# Fitting a helical binder to a mixed surface

How can a small helical protein grip a surface where acidic side chains lie among greasy ones? Covering nonpolar groups can pay, while stripping water from a charge is costly. The site here, formed mostly by strands, belongs to the gamma-butyrobetaine hydroxylase-like N-terminal domain-containing protein of Methylacidiphilum caldifontis.

Target: MIFPRHVDIVGHYLAIQWNDQSESLILLEKLRKNCPCALCQGESTILTQKKAPSLSYSPQSMELKETRIVGSYGLQCFWADGHQTGIYPFSLLYELGKENS

Starting binder, 80 residues: DIEEEFERALDRGSPESMREAIRLLREMVRELAGEPERTNMLLDVVKALEDEIDSPRAIRIMRILGRMVRRLKRRAAQSS

All structures and outcomes here are computed predictions, untested by experiment. Each variant changes the baseline, the best binder so far.

## 1. R57K

Problem: Evaluate R57K: is the predicted binder better, worse or equivalent?

Solution: Better. In binder helix 4, arginine hydrogen-bonds to the backbone of target I9. Lysine keeps that bond and also rests against target D8 and V10, so its slimmer cationic tip may fit more snugly. R57K enters the baseline.

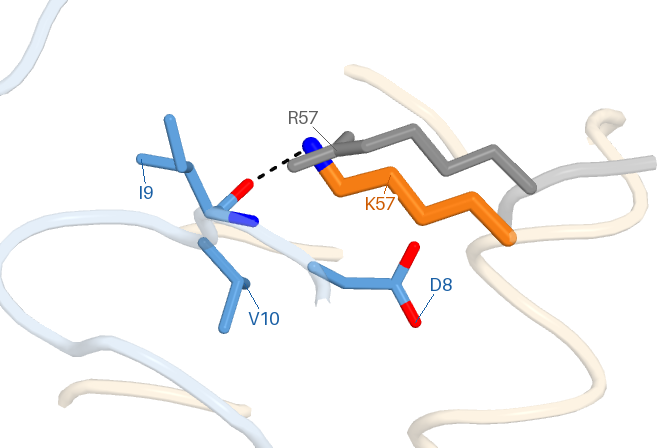
R57K beside target D8, I9 and V10, with the old side chain gray, the new one orange and the target blue. Throughout, dashed lines are the polar contacts of just the one model drawn; the text follows the consensus of the predictions, so the two can differ.

## 2. D44E

Problem: Does D44E improve predicted affinity?

Solution: No, it stays about level, and D44 remains. In this model the helix 3 aspartate only grazes target Y13. The longer glutamate lies against it and forms a hydrogen bond, without evident benefit.

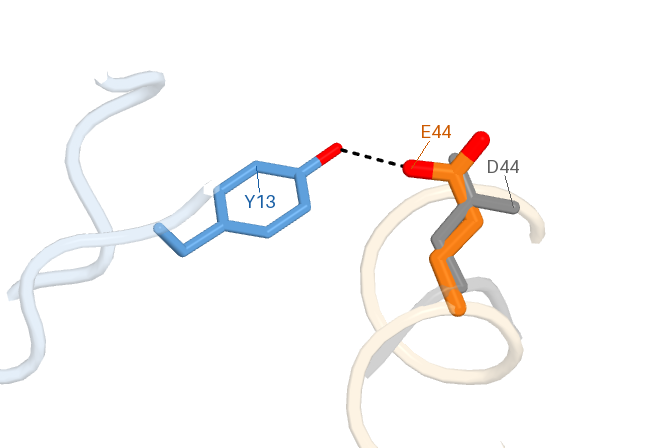
D44E beside target Y13.

## 3. P36N

Problem: Does P36N weaken or strengthen the modelled association?

Solution: Neither. Proline and asparagine alike lack steady target contact at this helix 3 position, and the baseline stands.

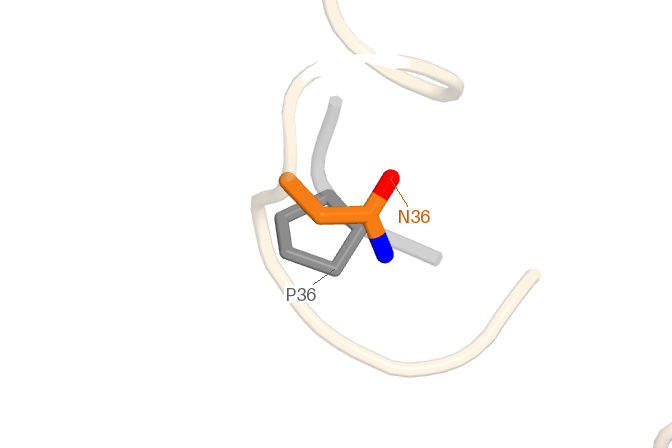
P36N, with no target residue close enough to draw.

## 4. K57E

Problem: Is K57E expected to make the binder stick better?

Solution: No, predicted binding is far worse. Glutamate loses the bond to the target's I9 backbone and the contact with V10. It also brings negative charge close to target D8, probably causing repulsion. K57 stays.

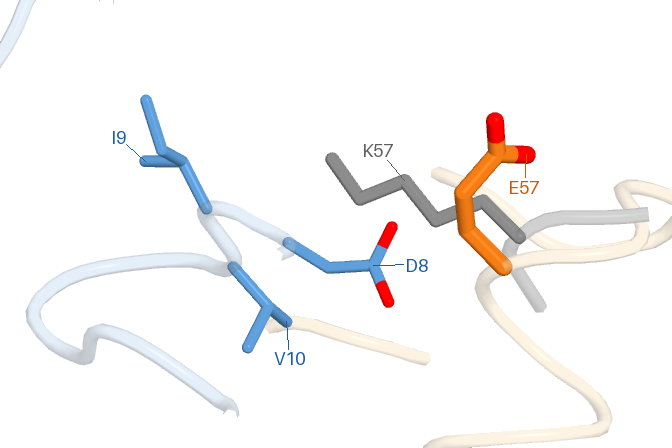
K57E beside target D8, I9 and V10.

## 5. I61M

Problem: Does I61M outperform the baseline in predicted binding?

Solution: No, it underperforms and is dropped. Here the helix 4 isoleucine touches target D8, while methionine also reaches V10 and A15. Despite that wider contact, a long, flexible chain may fit poorly.

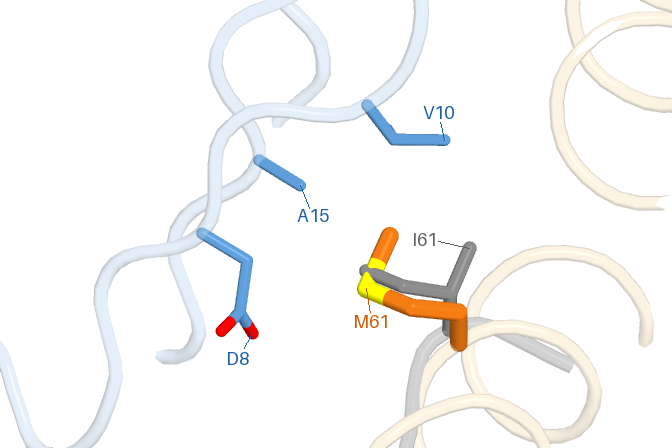
I61M beside target D8, V10 and A15.

## 6. I64K

Problem: Does I64K reduce predicted binding?

Solution: Yes, so I64 stays. Both side chains lie against target E23 from helix 4, but lysine forms no salt bridge with it. The change may partly bury a charge without compensation.

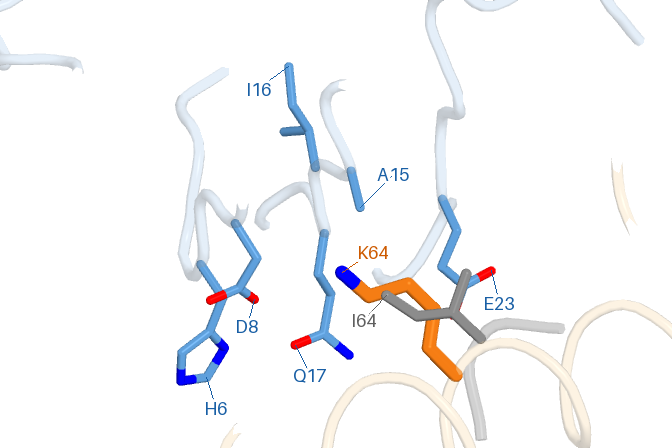
I64K among target H6, D8, A15, I16, Q17 and E23.

## 7. M41T

Problem: Evaluate M41T: better, worse or equivalent in the model?

Solution: Equivalent, so M41 remains. From helix 3, methionine covers target Y13, L25 and N100, whereas the shorter threonine reaches only Y13. Binder M68 gains contact with target E23, which might offset the loss.

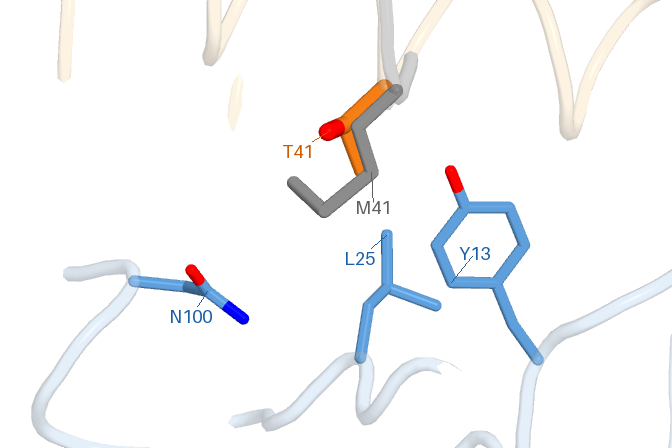
M41T beside target Y13, L25 and N100.

## 8. R38E

Problem: Does predicted affinity improve with R38E?

Solution: No, it is steady. The helix 3 arginine touches target N100 and hydrogen-bonds to the S101 backbone, while glutamate merely brushes both. These contacts at the target's chain end seem dispensable. The baseline keeps R38.

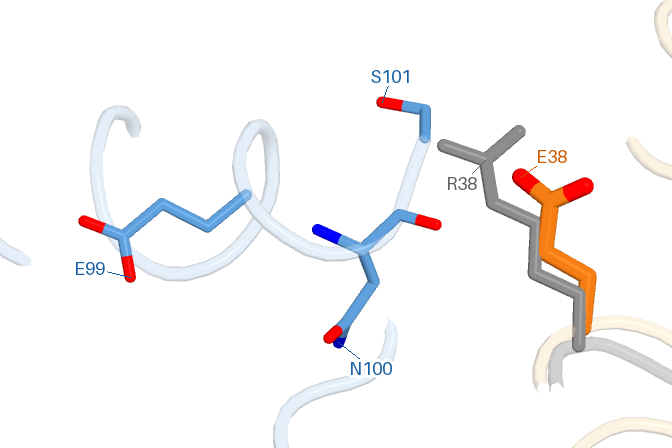
R38E beside target E99, N100 and S101.

## 9. K57L

Problem: Does K57L strengthen or weaken the computed association?

Solution: It weakens it, and K57 stays. Leucine still touches target D8 but loses V10 and cannot hydrogen-bond to the I9 backbone. Since even a neutral replacement suffers, lysine's charged, hydrogen-donating tip probably helps directly.

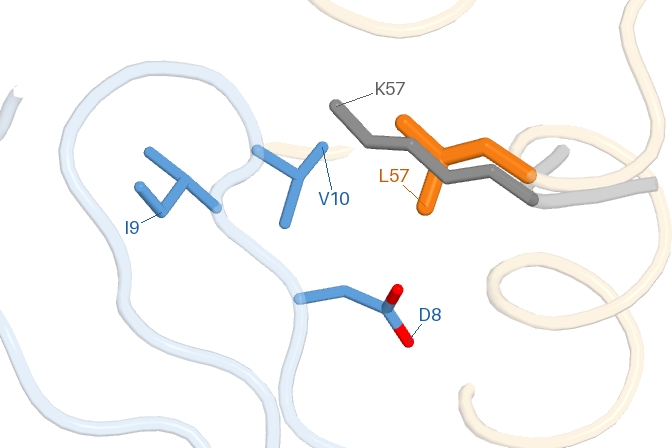
K57L beside target D8, I9 and V10.

## 10. I64L

Problem: Should the binder stick better with I64L, according to the model?

Solution: Yes, predicted binding improves. Leucine retains isoleucine's contact with target E23 and adds A15. Branching farther from the backbone may help it reach that small nonpolar residue, without the charge lysine brings. I64L joins the baseline.

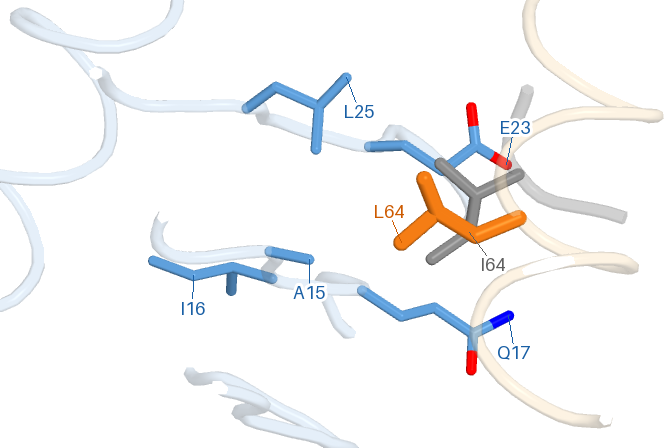
I64L among target A15, I16, Q17, E23 and L25.

## 11. E7R

Problem: Is E7R predicted to outperform the baseline?

Solution: No, it is on par and is not kept. The charge reverses in binder helix 1, where neither side chain steadily touches the target.

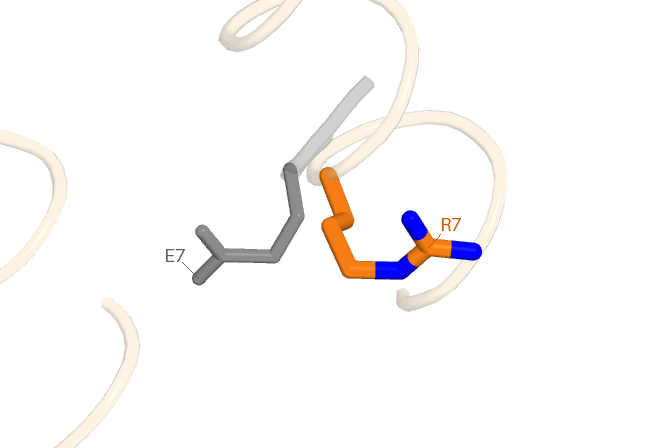
E7R, with no target residue within drawing range.

## 12. M68N

Problem: Does M68N reduce modelled binding?

Solution: Yes, so M68 stays. Methionine stretches from helix 4 to target E23 and L25; the short, polar asparagine holds neither. Binder L64 also loses target A15, and binder R38 its bond to target S101, suggesting that methionine helps seat the wider interface.

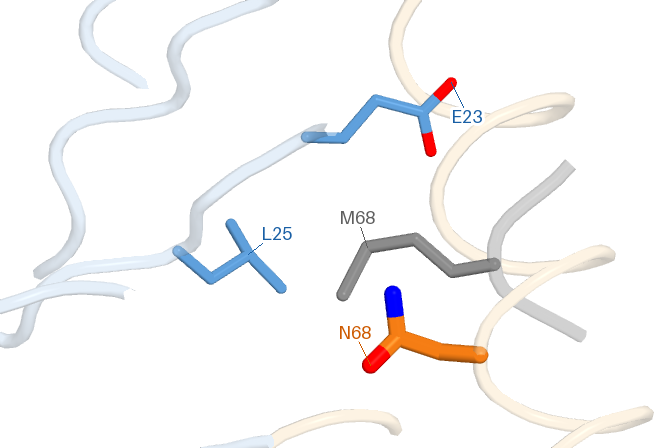
M68N beside target E23 and L25.

## 13. D44E

Problem: Evaluate D44E on the current baseline: is predicted binding better, worse or equivalent?

Solution: Equivalent, and D44 remains. This time both aspartate and glutamate rest on target Y13 and hydrogen-bond to it, so extra length appears to offer nothing.

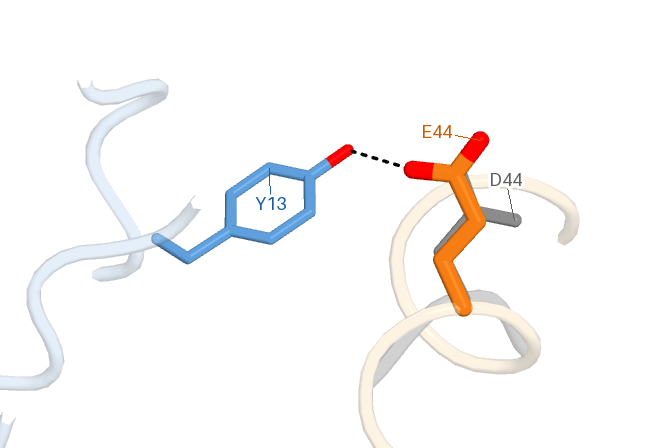
D44E next to target Y13.

## 14. S17A+E35P+I61V

Problem: Does S17A+E35P+I61V improve predicted affinity?

Solution: Yes, and all three enter the baseline. Binder positions 17, in helix 2, and 35, in a loop, have no steady target contact before or after. At 61, the smaller valine keeps target D8 but gives up V10.

Meanwhile, binder L64 gains target I16, binder R67 hydrogen-bonds to target Q17, and binder R38 loses target S101. Valine may let helix 4 settle differently, or alanine and proline may stabilize the fold, but no single change can be credited.

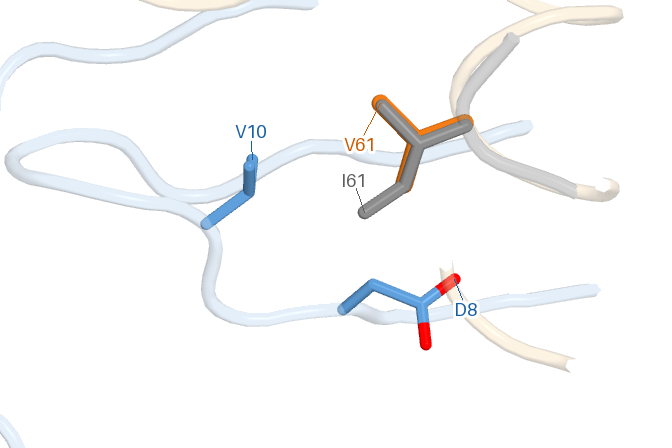
I61V beside target D8 and V10.

## 15. S79Q

Problem: Does S79Q weaken or strengthen the predicted association?

Solution: It does neither and is left out. Both polar side chains sit in the binder's tail without steady target contact.

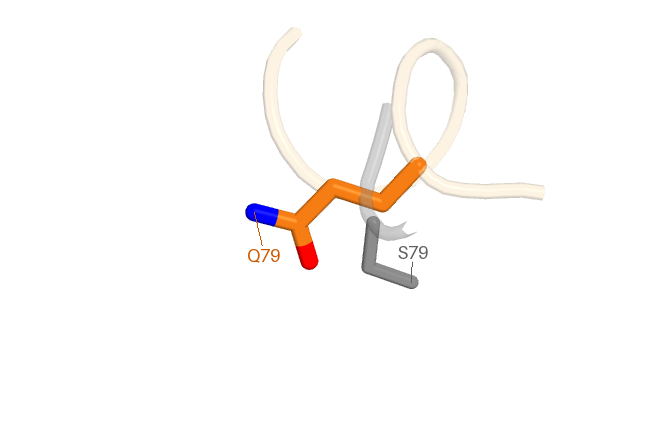
S79Q, with no target residue near enough to show.

## 16. I53P

Problem: Is the binder expected to stick better with I53P?

Solution: No, predicted binding stays roughly where it is, and I53 remains. Proline restricts the backbone, but neither residue engages the target from this loop between helices 3 and 4.

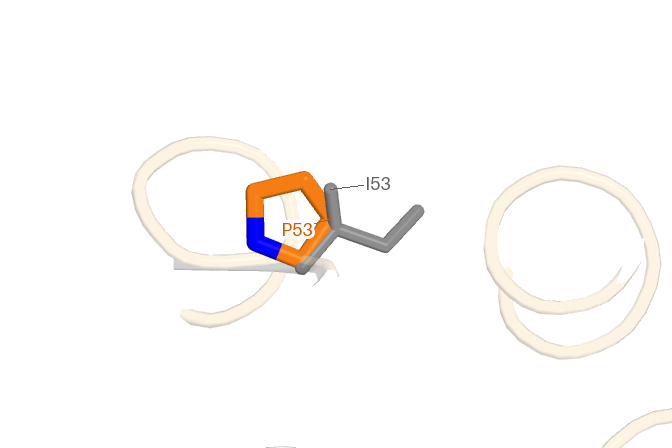
I53P, with no target residue close enough to appear.

## 17. V61Y

Problem: Does V61Y outperform the baseline in computed binding?

Solution: No, it falls far short and is dropped. Valine touches target D8; tyrosine adds a hydrogen bond to it and reaches V10 and A15. However, binder V45 loses target V10, and binder L64 loses target A15 and I16. The bulky ring probably wedges its neighbours away.

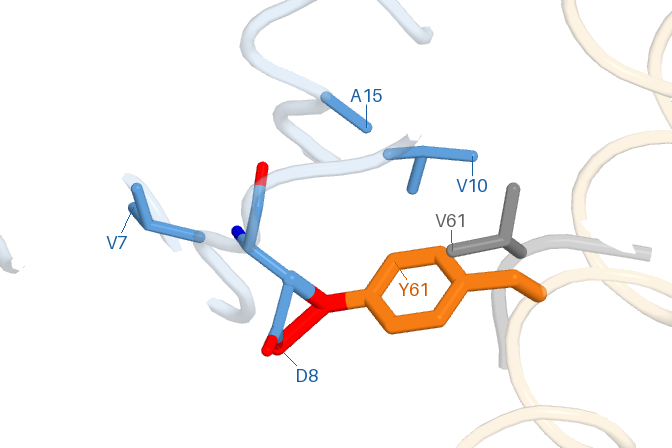
V61Y among target V7, D8, V10 and A15.

## What this target wants

The best design is variant 14, carrying S17A+E35P+R57K+I61V+I64L. Its predicted binding is far better than the starting binder's, and its interface is modelled with confidence.

Final binder: DIEEEFERALDRGSPEAMREAIRLLREMVRELAGPPERTNMLLDVVKALEDEIDSPKAIRVMRLLGRMVRRLKRRAAQSS

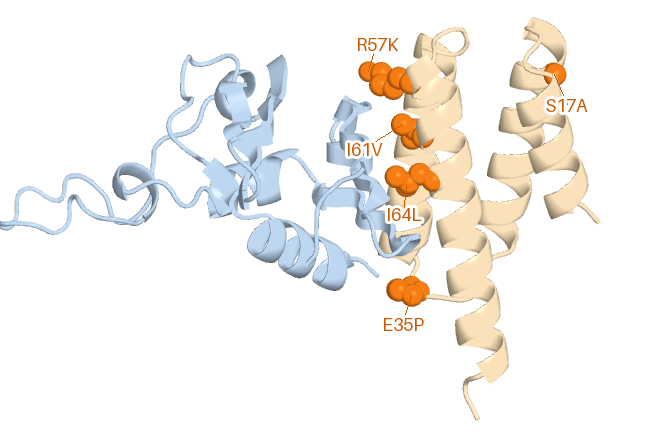
The final complex, with the target pale blue, the binder pale orange and side chains that differ from the start as orange spheres.

The predictions favor a closely fitted helix 4. Binder position 57 prefers lysine, which bonds to the target's I9 backbone beside D8. Position 61 suits a compact, branched side chain such as valine or isoleucine. Position 64 prefers leucine, against target A15, I16, Q17 and E23, and position 68 suits a long nonpolar chain reaching target L25.

Other contacts persist in the models but are never varied. Binder R60 forms a salt bridge with target D8, and binder R67 and R71 do so with target E23. On helix 3, V45, A48 and L49 cover target V10. Binder positions 38, 41 and 44 tolerate the changes tried.

The predictions argue against an acid or leucine at binder position 57, long or bulky side chains at 61, lysine at 64 and a short polar residue at 68. They favor side chains that fit alongside their neighbours over those that simply touch more of the target.